Client: A methionine in a loop stands out at this site on the phage head-tail adaptor from Rhodobacterales.

The target is: MTALFDGVAGLLTGTFGTVVEYRRDGRMEWTDIPSTFREQPIEVTDAEGRDVLIIAPTWRVIHRLVPDLKRDDLVRPASGKVYRVVNFDPTGSPAADAQVLCQLEEWYG

The starting antibody Fv is: VH: QVQLQESGPGLVKPSQTLSLTCSFSGFSLSTSDYGVGWIRQPSGKGLEWLAYISYNDYKVYNPSLKSRLTISKDTSKNQVSLKITSVTAADTAVYFCARIRNGYFDYWGQGTLVTVSS VL: DIQMTQSTSSLSASVGDRVTITCRASQRINNRVAWYQQKPGKAVKLLIYYTDRLESGVPSRFSGSGSGTDYTLTISSLQQEDFATYFCQQYYSPPWTFGQGTKLEIK

Predicted complex (target, then binder):
Amino acid sequence: MTALFDGVAGLLTGTFGTVVEYRRDGRMEWTDIPSTFREQPIEVTDAEGRDVLIIAPTWRVIHRLVPDLKRDDLVRPASGKVYRVVNFDPTGSPAADAQVLCQLEEWYG
Amino acid sequence: QVQLQESGPGLVKPSQTLSLTCSFSGFSLSTSDYGVGWIRQPSGKGLEWLAYISYNDYKVYNPSLKSRLTISKDTSKNQVSLKITSVTAADTAVYFCARIRNGYFDYWGQGTLVTVSS
Amino acid sequence: DIQMTQSTSSLSASVGDRVTITCRASQRINNRVAWYQQKPGKAVKLLIYYTDRLESGVPSRFSGSGSGTDYTLTISSLQQEDFATYFCQQYYSPPWTFGQGTKLEIK
Repeated sequence: MTALFDGVAGLLTGTFGTVVEYRRDGRMEWTDIPSTFREQPIEVTDAEGRDVLIIAPTWRVIHRLVPDLKRDDLVRPASGKVYRVVNFDPTGSPAADAQVLCQLEEWYG
Repeated sequence: QVQLQESGPGLVKPSQTLSLTCSFSGFSLSTSDYGVGWIRQPSGKGLEWLAYISYNDYKVYNPSLKSRLTISKDTSKNQVSLKITSVTAADTAVYFCARIRNGYFDYWGQGTLVTVSS
Repeated sequence: DIQMTQSTSSLSASVGDRVTITCRASQRINNRVAWYQQKPGKAVKLLIYYTDRLESGVPSRFSGSGSGTDYTLTISSLQQEDFATYFCQQYYSPPWTFGQGTKLEIK
């Protein structure tokens, strides 16, 4: 357990805002989307068989707000850090308020 | 450092295709945060955005002109081109290319005048 | 399309004056406003983005403010080199649209 994970654990109670910026891959503009961004520590097994703690950023959004959502689209929460959509799965019913849960990774330009 | 320069034909006859080239330096479209756009300004009038092309070849056109516009890039040459078909006198303007990021244009060329005249 | 309106087409002022140029959007644009300076024979220069953020290399006498539909560019102490035409631009939604410009004349 490193000091990095200790600092991240403190951040879990302070979710960043109710509005997340979204940009389709290749577009030059950001759109404000009411949605939920989370960062949670998740235990995974490394190449040496040891359990390590990593940060698993996710983005939950009503699908109707982002009907053209694709892999490699970008998400920018209140912190200003930019994340790339790695994959996404529908959640819940097929109703008009159906949500999508996106798996993210931090993107550095 | 960042520089853009337009080149074009100067004079074009009505109904012909106008071809413009933007040559730039100090950045590349191989990186993921930039695009190049075209803006025009008729004499004594305001600015009109025409199109942009992004690092990954994504293209966005002004809907009012979309049927006549084609934007393309040559990343290895640091060039972006714009074609406007079926020109009329209304297409007479100074044409600018500019770098776009986050929706605004941070570096502009000096512009090139194109006159459509018979 | 979002229209950007600069109600003043030209403005005369003296060196040292405080000058304010206004721009109104036809709908809310969430602070996605940029301001540009255009001088004859020169490349257009970005001054301000995101309503109030000063572009690198732009003198601190330039500032921006606003929210919703109403935005302003202010020059706190006008200099000789500031005579130009100033444009606002929205970048909230394509097509990107510009105000018609305000020509600043120095007397």

How do they meet?

Consultant: Every structure and outcome here is a computational prediction, and none comes from an assay. Numbering is sequential along each chain; binder residues are marked heavy or light, and the rest are the target's. That methionine, Met28, lies against heavy Tyr52, Tyr55 and Ile100, while light Arg32 forms salt bridges with the target's Glu21 and Asp32.

Client: How does changing heavy tyrosine 55 to tryptophan and light arginine 32 to leucine alter recognition?

Consultant: Predicted recognition worsens. The tyrosine hydrogen-bonds to Asp25 and the Gly26 backbone. Tryptophan lacks its hydroxyl, and leucine cannot form salt bridges. Either loss could matter, but the variant has no reliable pose.

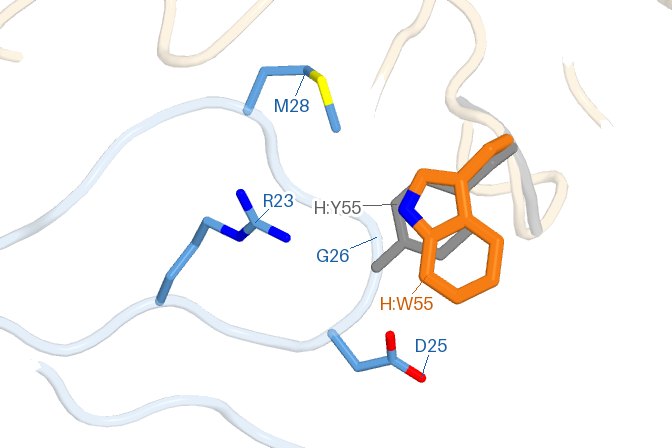
Heavy tyrosine 55 (gray) to tryptophan (orange), overlaid on the earlier pose, with target Asp25, Gly26 and Met28 (blue). Dashes in these pictures mark polar contacts in a single prediction; some don't hold up in repeat predictions, and the text doesn't count them.

Client: What is the expected outcome of light arginine 32 to alanine alone?

Consultant: Binding is likely impaired relative to the start. The new contacts are uncertain, but a methyl group cannot pair with Glu21 and Asp32, suggesting that those salt bridges help.

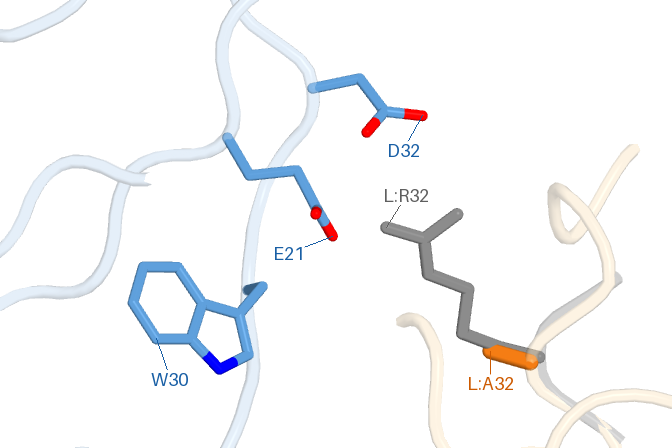
Light arginine 32 to alanine, overlaid on the earlier pose, with target Glu21, Trp30 and Asp32.

Client: Up, down or flat: heavy tyrosine 52 to histidine with light asparagine 30 to arginine?

Consultant: Down, in the prediction. The tyrosine hydrogen-bonds to Glu29 and the Met28 backbone, the asparagine to Asp32. These bonds may suffer, though the variant cannot be placed with confidence.

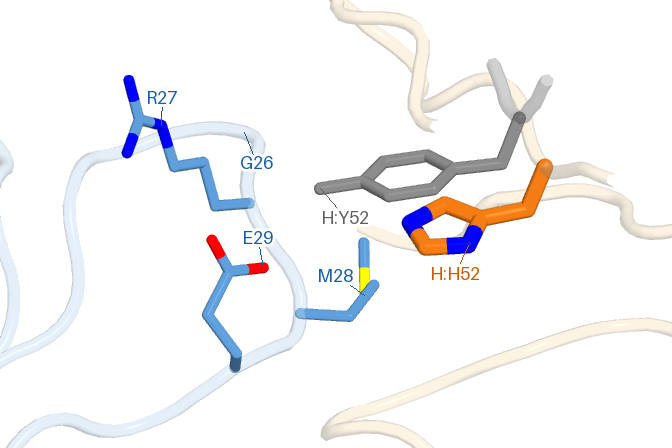
Heavy tyrosine 52 to histidine, with target Met28 and Glu29.

Client: What happens to recognition with heavy serine 54 to glutamine and light arginine 32 to tyrosine?

Consultant: It is predicted to stay about the same, so the start remains the current lead. Glutamine touches Gly26 without serine's hydrogen bond to that backbone. The pose differs, with tyrosine against Val82, Trp107 and Tyr108, perhaps offsetting the lost salt bridges.

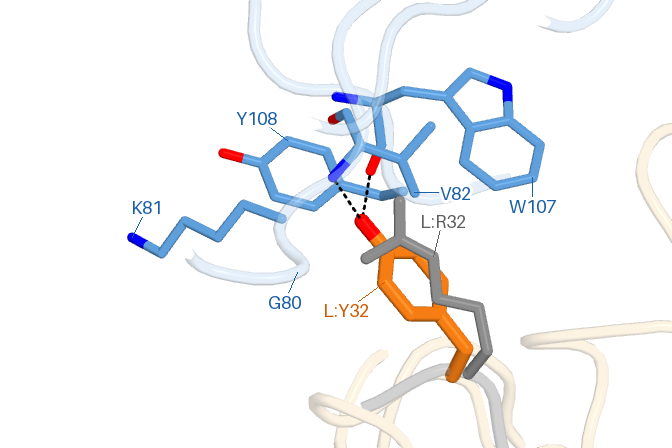
Light arginine 32 to tyrosine, the old binder overlaid on the new pose, with target Val82, Trp107 and Tyr108.

Client: What should I expect from heavy asparagine 102 to aspartate?

Consultant: Improved predicted binding, making this the current lead. Aspartate keeps the hydrogen bond to Trp30 and adds packing there, a backbone bond with Met28 and a salt bridge with Arg76. Similar in size but negatively charged, it probably complements that arginine.

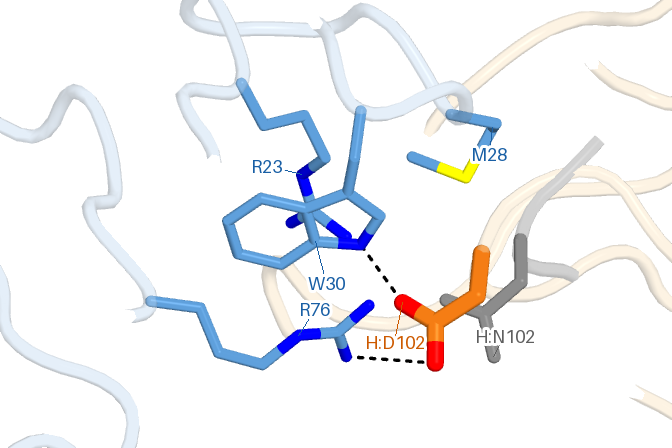
Heavy asparagine 102 to aspartate, with target Met28, Trp30 and Arg76.

Client: Up, down or flat for heavy aspartate 33 to isoleucine with light tryptophan 96 to phenylalanine?

Consultant: Up, as computed, and both carry forward. Heavy 33 trades a salt bridge with Arg23 for contact with Trp107, while either ring at light 96 rests on Glu29. Nonpolar packing on Trp107 may explain it, but neither replacement is isolated.

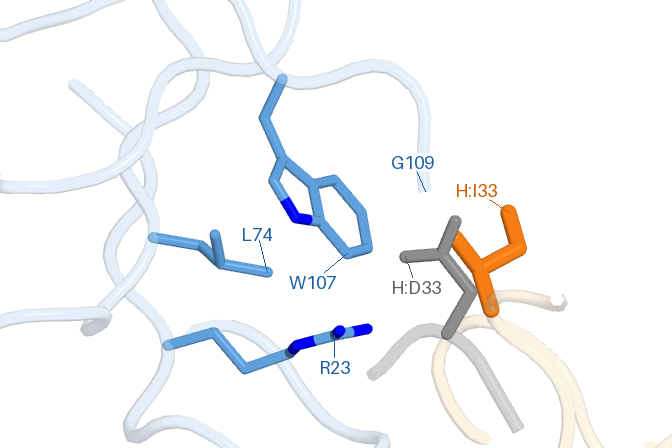
Heavy aspartate 33 to isoleucine, with target Arg23, Leu74 and Trp107.

Client: How does heavy serine 54 to arginine alter recognition?

Consultant: Modelled recognition worsens sharply, and no dependable pose emerges. Serine sits against Gly26 and bonds to its backbone; a long, positive side chain may fit poorly there, near Arg27.

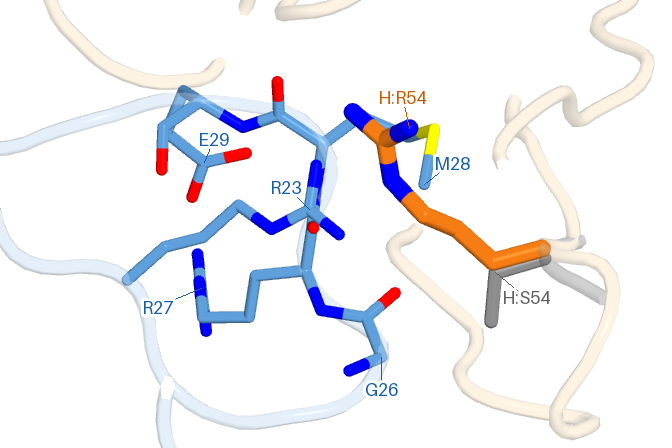
Heavy serine 54 to arginine, overlaid on the earlier pose, with target Gly26 and Arg27.

Client: What is expected of heavy serine 54 to aspartate with heavy aspartate 102 to asparagine?

Consultant: Binding is likely impaired relative to the current lead. In an altered pose, heavy Asp54 pairs with Arg27 instead of touching Gly26. Heavy Asn102 bonds to Arg23 and the Gly109 backbone, leaving Met28, Trp30 and Arg76. The new contacts apparently fail to compensate.

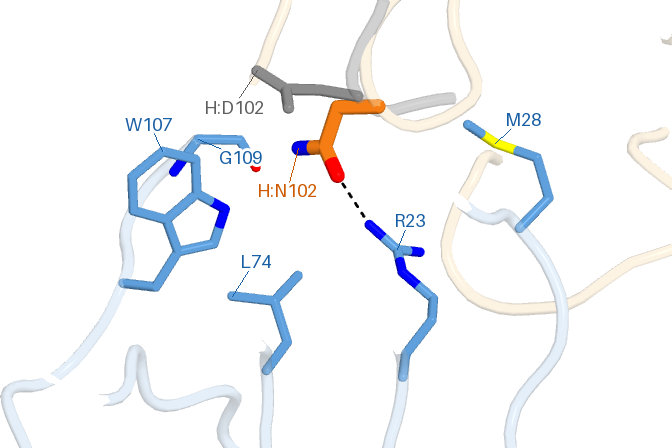
Heavy aspartate 102 to asparagine, the old binder overlaid on the new pose, with target Arg23 and Gly109.

Client: Up, down or flat: heavy isoleucine 33 to leucine plus heavy glycine 35 to alanine?

Consultant: Predicted binding goes up, and this becomes the current lead. Leucine keeps Trp107, reaches Leu74 and bonds through its backbone to Arg23. Alanine's methyl meets Met28, which glycine only grazes. Together they seem to fit more snugly, although some contacts elsewhere disappear, including heavy Tyr52's bond to Glu29.

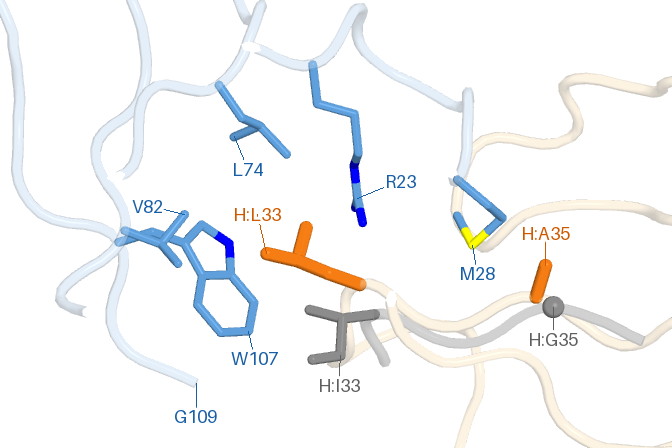
Heavy isoleucine 33 to leucine and glycine 35 to alanine, with target Met28, Leu74 and Trp107.

Client: How does recognition respond to heavy leucine 33 to aspartate with light arginine 32 to glutamine?

Consultant: It is predicted to worsen greatly. Aspartate only brushes Met28 and Trp107, giving up leucine's packing. Glutamine keeps arginine's bond to the Trp30 backbone but loses the salt bridges. Both losses plausibly contribute.

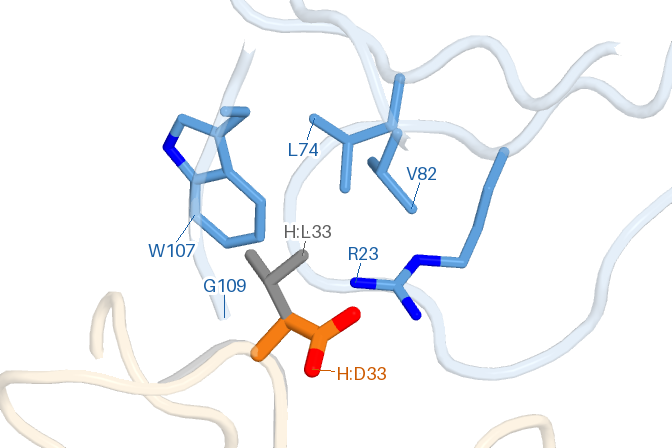
Heavy leucine 33 to aspartate, with target Arg23, Leu74 and Trp107.

Client: What is the outlook for heavy aspartate 102 to asparagine with light phenylalanine 96 to tryptophan?

Consultant: Expected binding is severely impaired, with no trustworthy pose. In the current lead, the aspartate pairs with both Arg23 and Arg76, while the phenylalanine scarcely reaches the target. Losing the charge is a plausible cause, though the larger ring may contribute.

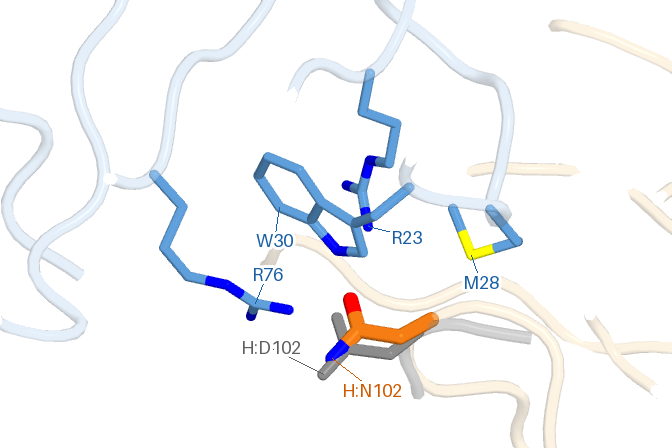
Heavy aspartate 102 to asparagine, overlaid on the earlier pose, with target Arg23, Trp30 and Arg76.

Client: Up, down or flat for heavy leucine 33 to aspartate with heavy serine 54 to threonine?

Consultant: Far down, as modelled. Aspartate loses Leu74 and Trp107. Threonine touches Gly26 and Met28 without serine's hydrogen bond, and neighbouring heavy Tyr55 lets go of both. New contacts from heavy Thr31 and Ser32 seem insufficient to compensate.

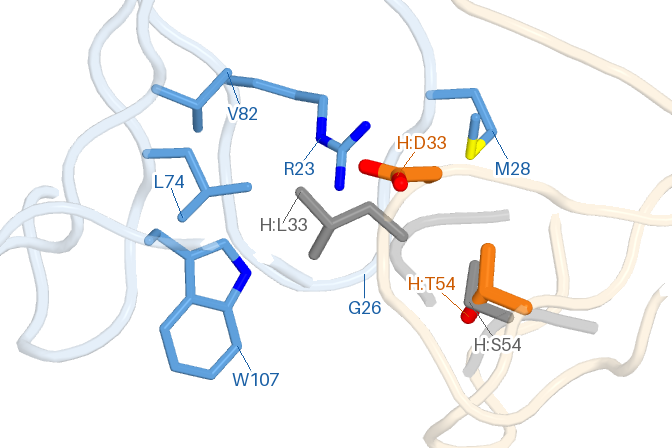
Heavy leucine 33 to aspartate and serine 54 to threonine, with target Gly26, Met28, Leu74 and Trp107.

Client: How do heavy tyrosine 58 to glutamate and heavy isoleucine 100 to tyrosine alter recognition?

Consultant: Predicted recognition is much worse. The original tyrosine lies against Gly26 and Arg27, the isoleucine against Met28. A bulky ring might crowd that methionine, but no reliable pose confirms it.

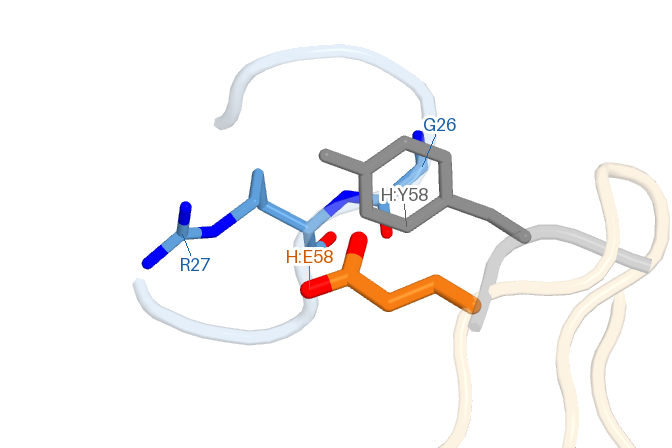
Heavy tyrosine 58 to glutamate, with target Gly26 and Arg27.

Client: What do you expect from heavy tyrosine 34 to leucine with heavy tyrosine 58 to aspartate?

Consultant: Comparable predicted binding, so the current lead stays. Either residue at heavy 34 only skims Met28. Aspartate keeps the Gly26 contact, while heavy Val60 picks up Arg27, suggesting that the ring at heavy 58 is dispensable.

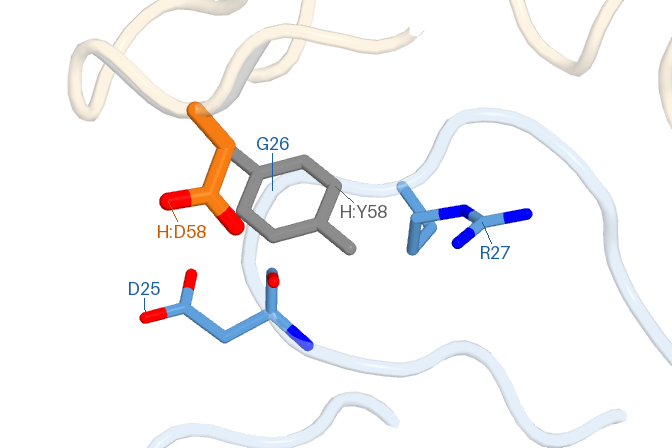
Heavy tyrosine 58 to aspartate, with target Asp25, Gly26 and Arg27.

Client: Up, down or flat: heavy tyrosine 52 to histidine with heavy serine 54 to isoleucine?

Consultant: Steeply down, by prediction. Both new residues touch the loop, but the hydrogen bonds to the Met28 and Gly26 backbones vanish, and heavy Leu33 loses Arg23, Leu74 and Trp107. Packing alone seems a poor substitute for those bonds.

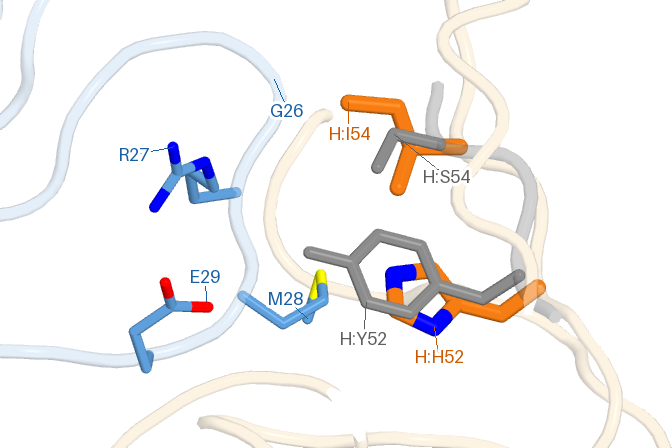
Heavy serine 54 to isoleucine and tyrosine 52 to histidine, with target Gly26 and Met28.

Client: Which design comes out best?

Consultant: The one carrying heavy Leu33, Ala35 and Asp102 with light Phe96. Its predicted binding is far better than the start's, and its interface is confidently modelled.

Its sequence is: VH: QVQLQESGPGLVKPSQTLSLTCSFSGFSLSTSLYAVGWIRQPSGKGLEWLAYISYNDYKVYNPSLKSRLTISKDTSKNQVSLKITSVTAADTAVYFCARIRDGYFDYWGQGTLVTVSS VL: DIQMTQSTSSLSASVGDRVTITCRASQRINNRVAWYQQKPGKAVKLLIYYTDRLESGVPSRFSGSGSGTDYTLTISSLQQEDFATYFCQQYYSPPFTFGQGTKLEIK

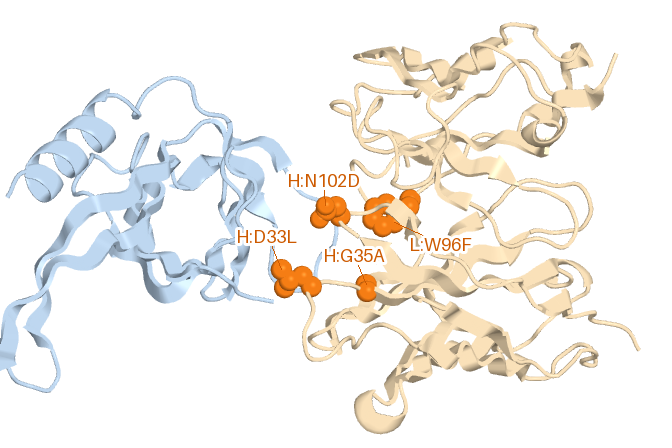
The final complex, target pale blue and binder pale orange, with side chains that differ from the start as orange spheres.

Client: So what does this target want from a binder?

Consultant: The predictions favor surrounding Met28 with heavy Ala35, Tyr52, Tyr55 and Ile100, while heavy Tyr52, Ser54, Tyr55 and Gly103 hydrogen-bond to its loop's backbone. They favor leucine at heavy 33 against Leu74 and Trp107, and matched charges: aspartate at heavy 102 for Arg23 and Arg76, arginine at light 32 for Glu21 and Asp32. Heavy 34 and 58 appear more tolerant.

They argue against arginine at heavy 54, alanine at light 32 and neutralising heavy 102. Judging only from paired replacements, they also discourage aspartate at heavy 33, histidine at heavy 52 and extra bulk at heavy 100.